# Shaping a minibinder against the ribonuclease P protein component

Let's begin with a phenylalanine. It sits on a strand of our target, the ribonuclease P protein component from the Patescibacteria group, in a nonpolar patch bordered by charged side chains.

Here is the target: MLSKKNRLTKDLIEGVIKTGKRFSTDNIFLKVSKIGQKDSLFTFVVLSGATKKATTRNKLKRRARYAAKCLMGNIKGGLAVVVFFQKTAINKGFSEIKEEMTKLFKKAGIITF

And here is our starting binder, with 70 residues and three helices: DEEDDEDLDIYEAALSVYYEAIENANSKKQKEKAEKVLAEFFKELKKAGAGDRKKLFKKMKKKIAAILAS

A model of the two together, with the target as the first chain:
């Protein structure tokens, strides 16, 4: 699970949504901004039209947080990131989510390698 | 603390409504109106007590639905 220190606060979400740069893959997109602190912060949103059940949305969010934890050693510091899962992401397994998040983070310049 | 976690959940719910609206919008004007509604919701949410948050969210959803219907 992604640690609490890497969770995006509500005060930063508005700024990222308004001014952050958007990057997309087939089933996921993100918005990213630079922030004035060392640690990068993340939040994960499942678009409500993508599922009928809260348990399914929460399962996807848990997979996303775990994937982010796996990538954290290679993620640049000082970023605020909001990651959005479209309805087409609902049926994707953990490996597919992690692979697509990796592609997306590379495309966005978030990964240091 | 627990109150911050509840506020984050409602922010995520509002973002879900907003981005679904953006996906379904037919014009740039509808998208701009939806963005203003989201910004107003966040502003009101910062001032609200815990008991008002659900009411504010219902109001925001209603405004978004009206924009898409126009």
């Amino acid at each position: 699970m992604l640690s609490k220190k890497n969770r995006l606060t509500k005060d930063l979400i508005e700024g990222v949504i308004k001014t952050g740069k958007r990057f997309s893959t087939d089933n996921i997109f993100l918005k990213v901004s630079k922030i004035g602190q060392k640690d990068s912060l993340f939040t994960f949103v499942v678009l409500s039209g993508a599922t009928k059940k809260a348990t399914t949305r929460n399962k996807l969010k848990r997979r996303a947080r775990y994937a982010a934890k796996c990538l954290m050693g290679n993620i640049k510091g000082g970023l605020a990131v909001v990651v959005f899962f479209q309805k087409t992401a609902i049926n994707k397994g953990f490996s597919e989510i992690k692979e697509e998040m990796t592609k997306l983070f590379k495309k966005a310049g978030i990964i240091t390698f | 603390d627990e109150e911050d976690d509840e506020d984050l959940d409602i922010y995520e719910a509002a973002l879900s409504v907003y981005y679904e609206a953006i996906e379904n919008a037919n014009s740039k004007k509808q998208k701009e109106k939806a963005e203003k509604v989201l910004a107003e919701f966040f502003k009101e949410l910062k001032k609200a007590g815990a008991g008002d948050r659900k009411k504010l969210f219902k109001k925001m959803k209603k405004k978004i639905a009206a924009i898409l219907a126009s």

Nothing here has been assayed: every structure and every effect on binding is a model's prediction.

That phenylalanine is the target's Phe84, and the binder's Tyr19 rests against it. The binder's first helix supplies most of the starting interface, while its second reaches the target's Glu14. Each trial makes one or more swaps in the parent sequence, meaning the best design so far.

## Trial 1: E12V + Y19H

Both swaps are in the first helix. Glu12 lies against the target's Val45 and forms a salt bridge with its Lys61, while Tyr19 covers the target's Ile17, Phe29, Leu47 and Phe84.

Carrying these swaps, the modelled complex appears about as stable as before, and the parent sequence stays. The binder sits differently, with Val12 on the target's Ile13, Ile17, Val45 and Phe84, and His19 on its Ile17 and Lys18. The valine's nonpolar contacts may offset what is lost.

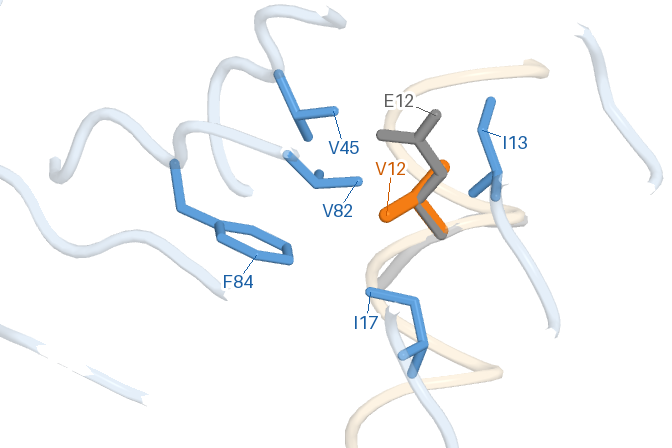
E12V near target Ile13, Ile17, Val45 and Phe84, with the old binder laid onto the new pose, the old side chain gray, the new one orange and target residues blue. Only one of the repeated predictions is pictured each time, with dashes for its possible hydrogen bonds; the text counts only contacts that most of the models share.

## Trial 2: E23N

Further along the first helix, Glu23 only grazes the target's Gln86.

Given E23N, the model expects improved binding, and we carry the swap forward. Asn23 makes a hydrogen bond to that glutamine. A shorter, neutral amide probably suits the spacing better than a long carboxylate.

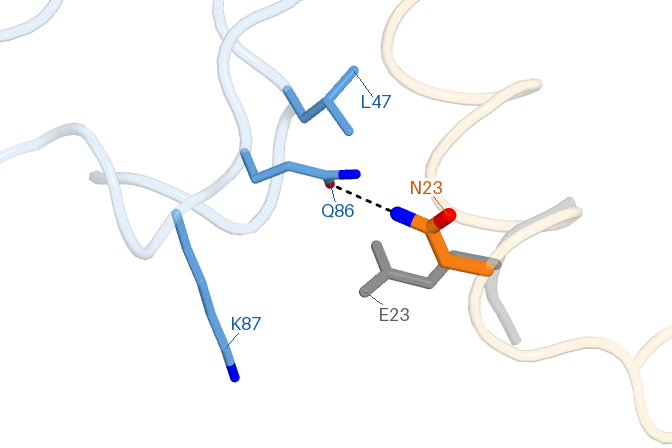
E23N beside target Leu47, Gln86 and Lys87.

## Trial 3: E12Q + S16G

In the current parent sequence, Glu12 hydrogen-bonds to the target's Thr43, besides meeting its Val45 and Lys61. Ser16, one turn along, bonds to the backbone of target Val46.

This pair renders the binder stickier in the prediction, so both swaps stay. Gln12 hydrogen-bonds to the target's Thr43, Lys61 and Phe44 backbone, still resting on Val45. Gly16 makes a backbone-to-backbone hydrogen bond with target Ser48, though the binder's Leu15 loses touch with target Phe84. An amide can both donate and accept hydrogen bonds, and glycine may let the helix come closer. Either could account for the gain.

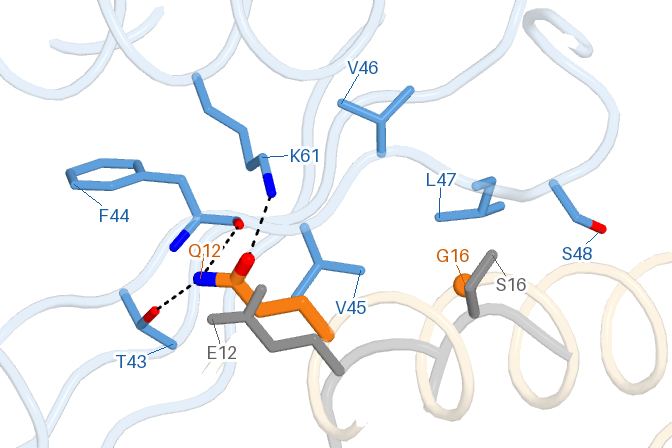
E12Q + S16G with the target's stretch from Thr43 to Ser48 and its Lys61.

## Trial 4: K46Y

Lys46, on the second helix, forms a salt bridge with the target's Glu14.

The model's output for K46Y is severely impaired binding, and we keep the lysine. The variant has no reliable placement on the target. Tyrosine cannot supply a positive charge, so this single swap suggests that the charge pair helps anchor the second helix.

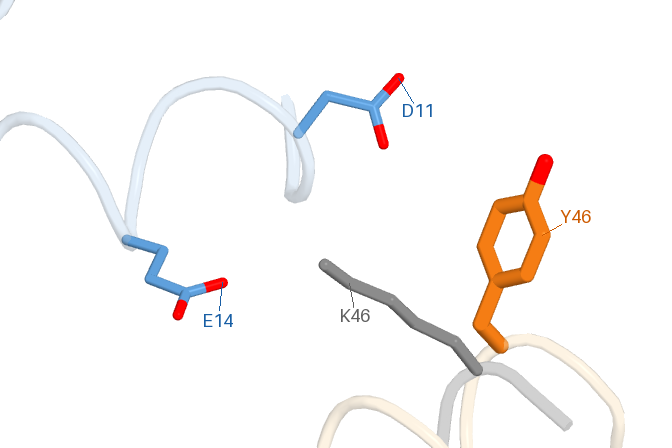
K46Y with target Asp11 and Glu14.

## Trial 5: D9A + K29R

Asp9, on the first helix, makes a salt bridge with the target's Lys61. Lys29, on the second, has no lasting contact with the target.

With both swaps in place, the binder is predicted to outbind the parent sequence, and takes over that role. Neither Ala9 nor Arg29 holds a target contact, so the contacts don't explain the gain. That salt bridge does seem dispensable in this combination.

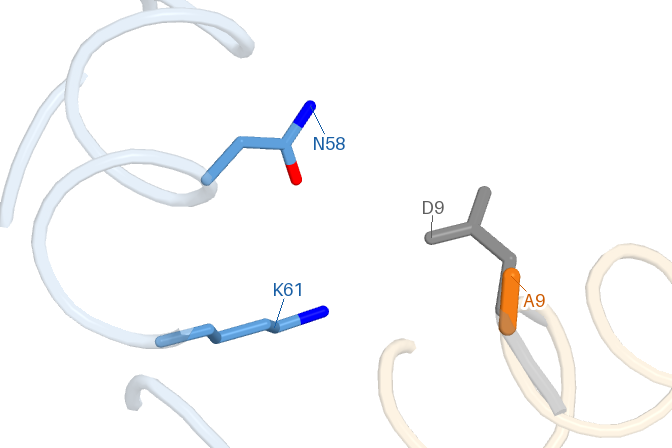
D9A with target Asn58 and Lys61.

## Trial 6: A34M

Ala34 sits in the second helix and does not engage the target.

Carrying A34M, the computed complex looks about as stable as before, and the swap is set aside. Methionine finds no steady partner on the target either, so its extra bulk presumably adds nothing to the interface.

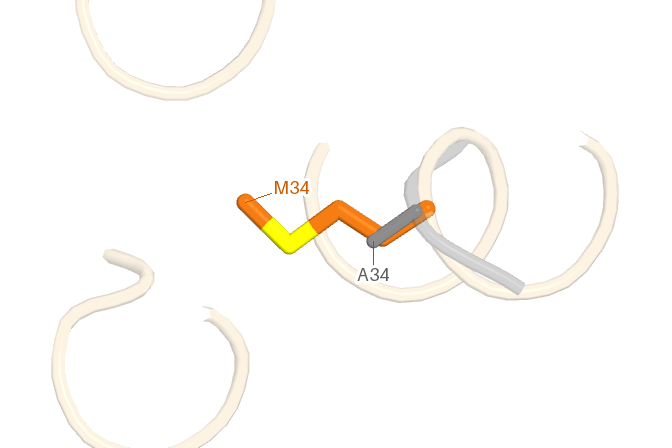
A34M, with no target residue near enough to draw.

## Trial 7: A50P

Now we move to the third helix, where Ala50 makes no regular contact with the target.

Given A50P, the model expects essentially unaltered binding, so alanine stays. Pro50 is also off the interface. Proline often disrupts helices, but this position appears to tolerate it.

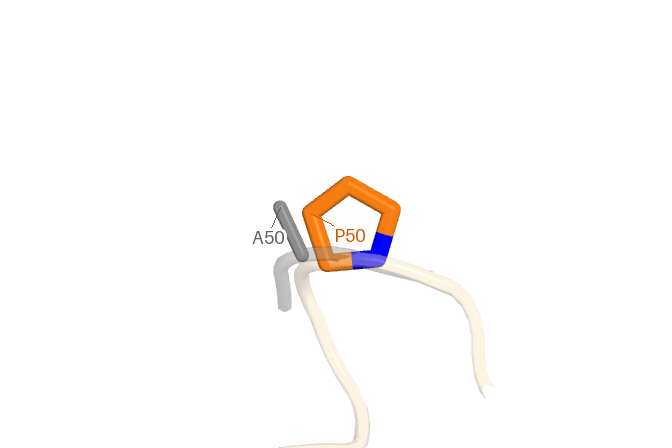
A50P, with no target residue in drawing range.

## Trial 8: D7W + L15W + E20W

All three are first-helix positions. Asp7 forms a salt bridge with target Lys10, Leu15 nestles against target Ile17 and Val45, and Glu20 leans on target Ser48.

The tryptophans render the binder less sticky in the model, and we drop them. The binder shifts, putting Trp7 on the target's Glu14 and Trp15 on its Lys18, while Trp20 has no steady partner. The rings may be too bulky for the original fit, and a charge pair is gone, but we can't blame any one swap.

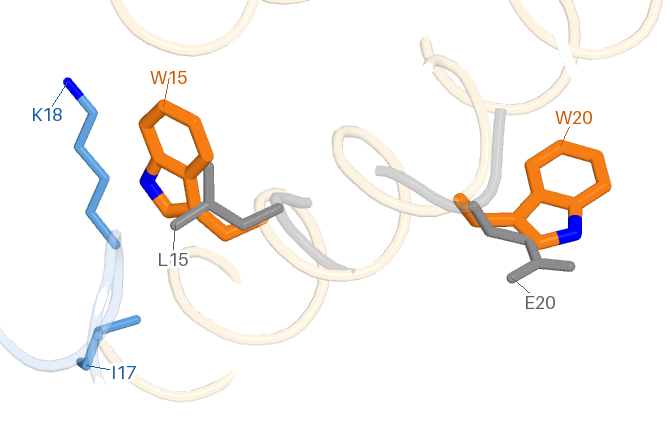
L15W + E20W with target Ile17 and Lys18, the old binder laid onto the new pose.

## Trial 9: D4E + E20A

Asp4, early in the first helix, has no settled target contact. Glu20 rests against the target's Ser48.

The model's output is roughly unaltered binding, and the parent sequence stands. Glu4 remains unengaged, and Ala20 still touches that serine. The contact apparently needs neither glutamate's length nor its charge.

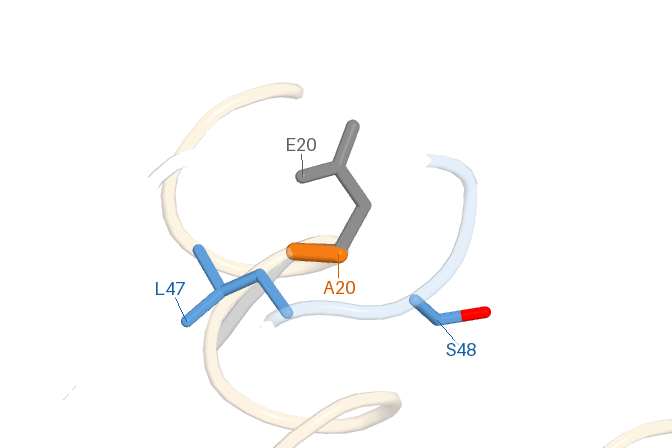
E20A beside target Leu47 and Ser48.

## Trial 10: E20S + I67V

Again we have Glu20, on target Ser48, this time with Ile67, a third-helix residue outside the interface.

With these swaps in place, the binder is predicted to roughly match the parent sequence, and neither is kept. Ser20 touches the target's Leu47 and hydrogen-bonds to its Ser48 backbone, while Val67 stays uninvolved. A new hydrogen bond may do little more than replace one with water.

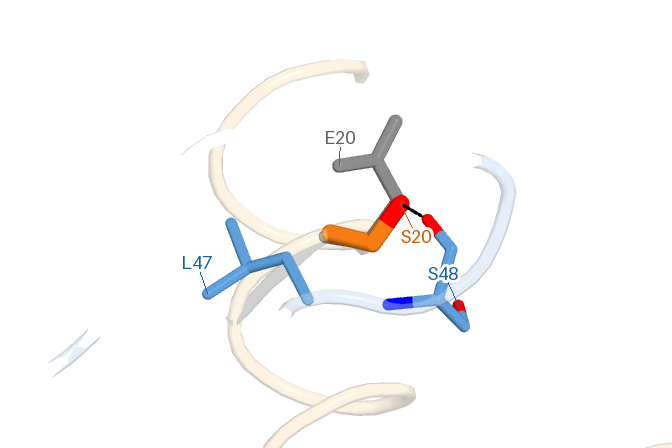
E20S beside target Leu47 and Ser48.

## Trial 11: L8Y + Q12E + V17A

On the first helix, the binder's Leu8 brushes the target's Leu8, Thr9, Lys10, Ile13 and Thr43. Gln12 bonds to target Thr43, Phe44 and Lys61, and Val17 skims target Ser48.

Carrying all three swaps, the modelled complex appears less stable, so they go. Yet Tyr8 lies against the target's Arg7 and Ile13 and bonds to its Thr43 and Leu8 backbone. The binder's Asp5 gains salt bridges to target Lys4 and Arg7, and its Tyr11 bonds to target Glu14. Ala17 still skims the serine, but Glu12 has only a salt bridge to target Lys61. Losing glutamine's network may outweigh the additions, which fits trial 3, though neither trial isolates it.

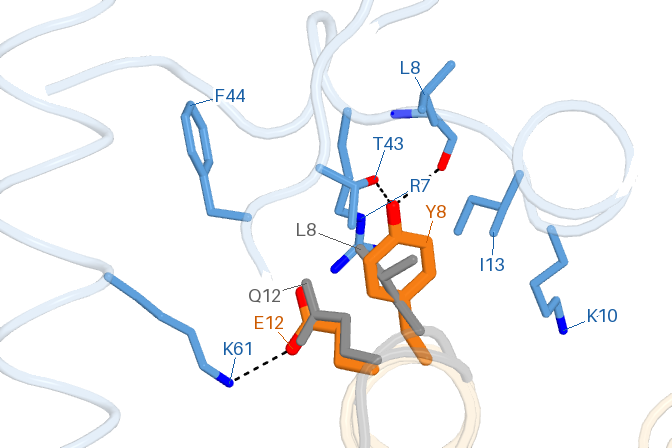
L8Y + Q12E among target Arg7, Leu8, Ile13, Thr43, Phe44 and Lys61.

## Trial 12: G16V + E20M + F42L

Gly16 shares a backbone hydrogen bond with target Ser48, which Glu20 also touches. Phe42, on the second helix, lies against target Glu14.

Given these swaps, the model expects greatly diminished binding, and none is retained. It finds no convincing bound arrangement. A branched valine might block the close approach that glycine allows, although the other swaps could matter too.

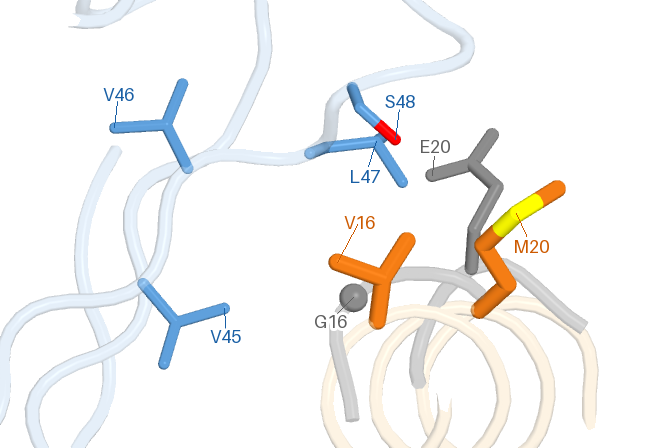
G16V + E20M with target Val45, Val46, Leu47 and Ser48.

## Trial 13: D1M + E20M

Asp1, in the loop at the binder's tip, has no steady target partner. Glu20 sits against target Ser48.

The model's output is badly impaired binding, with no dependable pose, and we discard both swaps. E20M also appears in trial 12, which raises suspicion. But alanine and serine are tolerated there, so losing the charge is an unlikely cause. The contacts leave this result unexplained.

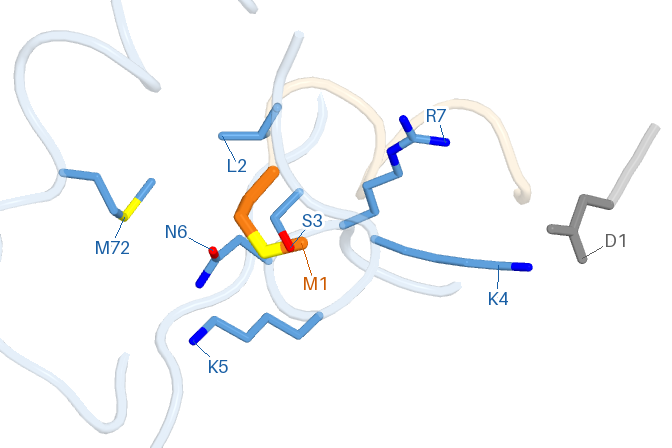
D1M laid onto the earlier design's pose, with target Leu2 through Arg7 and Met72.

## Trial 14: L15V + F42M

Leu15 meets the target's Ile17 and Val45, and Phe42 meets its Glu14.

With this pair in place, the binder is predicted to fall far short of the parent sequence, which we keep. Val15 touches target Ile17 and Phe84, and Met42 still reaches target Glu14. Elsewhere, the binder's Gly16, Asn23 and Lys46 lose their links to target Ser48, Gln86 and Glu14, respectively. Both swaps are nonpolar, so side-chain shape may be what holds those polar partners in register.

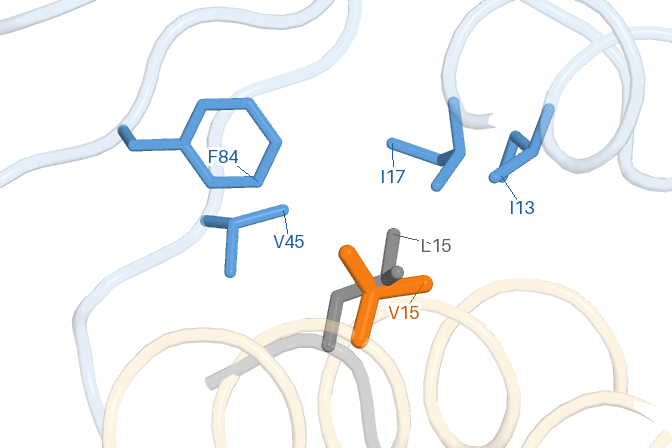
L15V with target Ile13, Ile17, Val45 and Phe84.

## Trial 15: Y11S + L15D + E20N

Along the first helix, Tyr11 lies on target Lys10, Leu15 on target Ile17 and Val45, and Glu20 on target Ser48.

Carrying these swaps, the predicted complex appears far less stable, and we leave them behind. No trustworthy pose emerges. Pressing a charged aspartate against nonpolar side chains is one plausible cost, and removing the tyrosine ring is another.

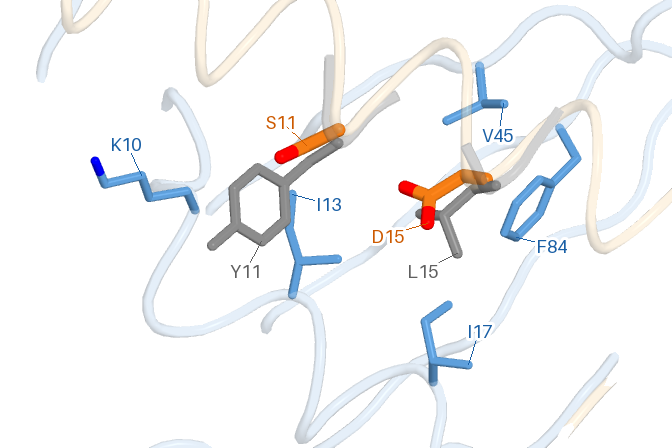
Y11S + L15D laid onto the earlier design's pose, with target Lys10, Ile13, Ile17, Val45 and Phe84.

## Trial 16: L15F + F42V

We return to Leu15, against target Ile17 and Val45, and Phe42, against target Glu14.

Given this pair, the model expects sharply diminished binding, and the parent sequence is unchanged. The binder cannot be placed with confidence. A ring may crowd position 15, while valine may leave a gap at 42.

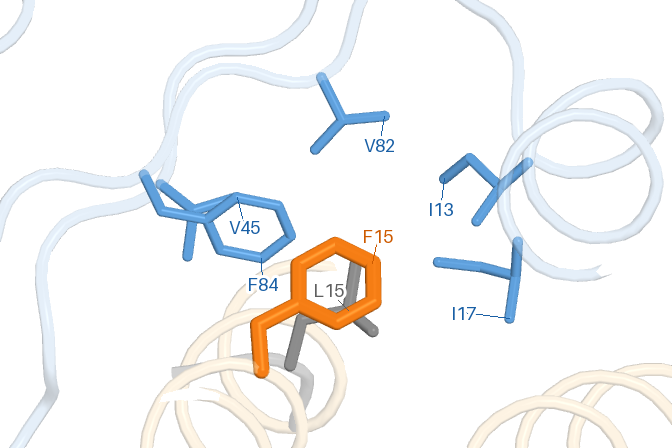
L15F with target Ile13, Ile17, Val45, Val82 and Phe84.

## Trial 17: L15F + F42Y

Leu15, on the same nonpolar patch, again becomes phenylalanine, while Phe42, beside target Glu14, gains a hydroxyl.

These swaps render the binder far less sticky in the prediction, and neither goes forward. Again there is no clear pose. Keeping a ring at 42 brings no rescue, which points toward crowding at 15, though tyrosine could carry its own penalty.

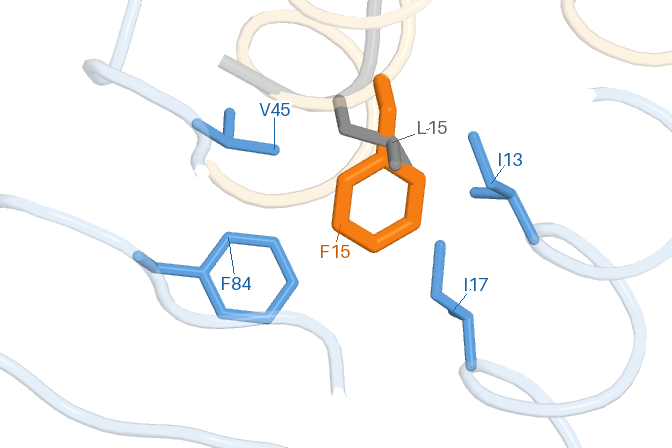
L15F with target Ile13, Ile17, Val45 and Phe84.

## Trial 18: G16N + E20P + F42N

Gly16 and Glu20 both meet the target's Ser48, the glycine through its backbone. Phe42 rests on target Glu14.

With these swaps in place, the binder is expected to greatly underperform the parent sequence, so we drop them. The model settles on no bound position. A side chain at 16, a proline within the first helix and a polar residue at 42 could each disturb the fit.

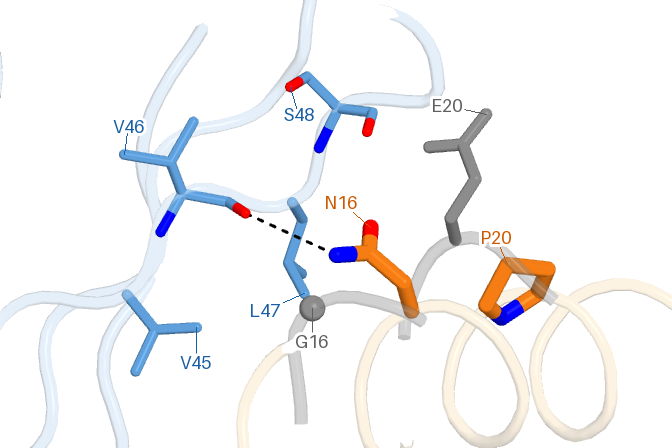
G16N + E20P with target Val45, Val46, Leu47 and Ser48.

## Trial 19: D4E + L45M + L56V

Asp4, Leu45 and Leu56 lie on the first, second and third helices, and none consistently touches the target.

Carrying these swaps, the modelled complex appears more stable, and we keep all three. The new residues have no steady target contacts either. However, the binder's Phe42 picks up target Ile17 as Tyr19 lets it go, and its Arg53 comes near the like-charged target Lys10. The helices may have repacked, but the contacts don't establish a cause or single out a swap.

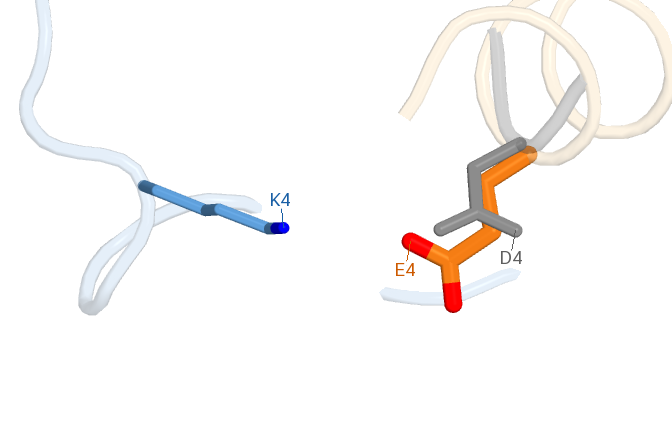
D4E with target Lys4.

## What this target wants

The best design overall comes from trial 19 and is predicted to bind far better than the start, with a confidently modelled interface. It carries D4E + D9A + E12Q + S16G + E23N + K29R + L45M + L56V.

Here is its sequence: DEEEDEDLAIYQAALGVYYEAINNANSKRQKEKAEKVLAEFFKEMKKAGAGDRKKVFKKMKKKIAAILAS

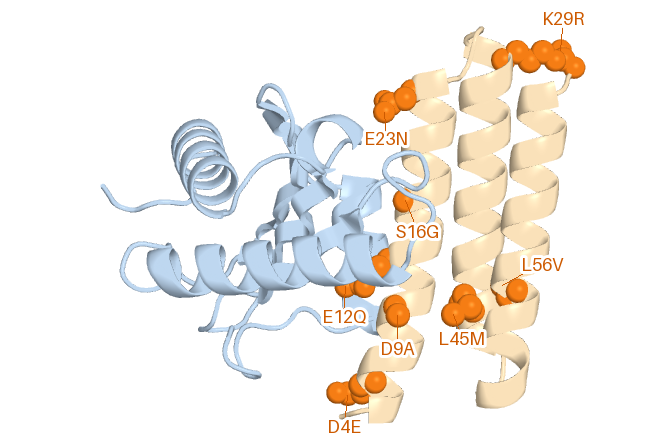
The whole final complex, with the target pale blue, the binder pale orange and side chains that differ from the start as orange spheres.

So what do the predictions favor? At the center, they favor closely fitted nonpolar side chains: Leu15 on the target's Ile17, Val45 and Phe84, and Phe42 on its Ile13, Glu14 and Ile17. Alongside, Tyr19 covers target Phe29, Leu47 and Phe84, and Tyr11 covers target Lys10 and Ile13.

Around that center, they favor neutral amides and a close backbone approach: Gln12 for the target's Thr43, Phe44 and Lys61, Asn23 for its Gln86, and Gly16 for its Ser48 backbone. They also favor a positive Lys46 opposite target Glu14, and the design retains a negative Asp7 opposite target Lys10. Position 20 accepts alanine or serine as well as glutamate.

The predictions argue against removing the charge at binder position 46, enlarging Gly16, or changing the size or polarity of Leu15 and Phe42, although those last three positions are only ever swapped alongside others. They favor preserving this fit over simply adding contacts.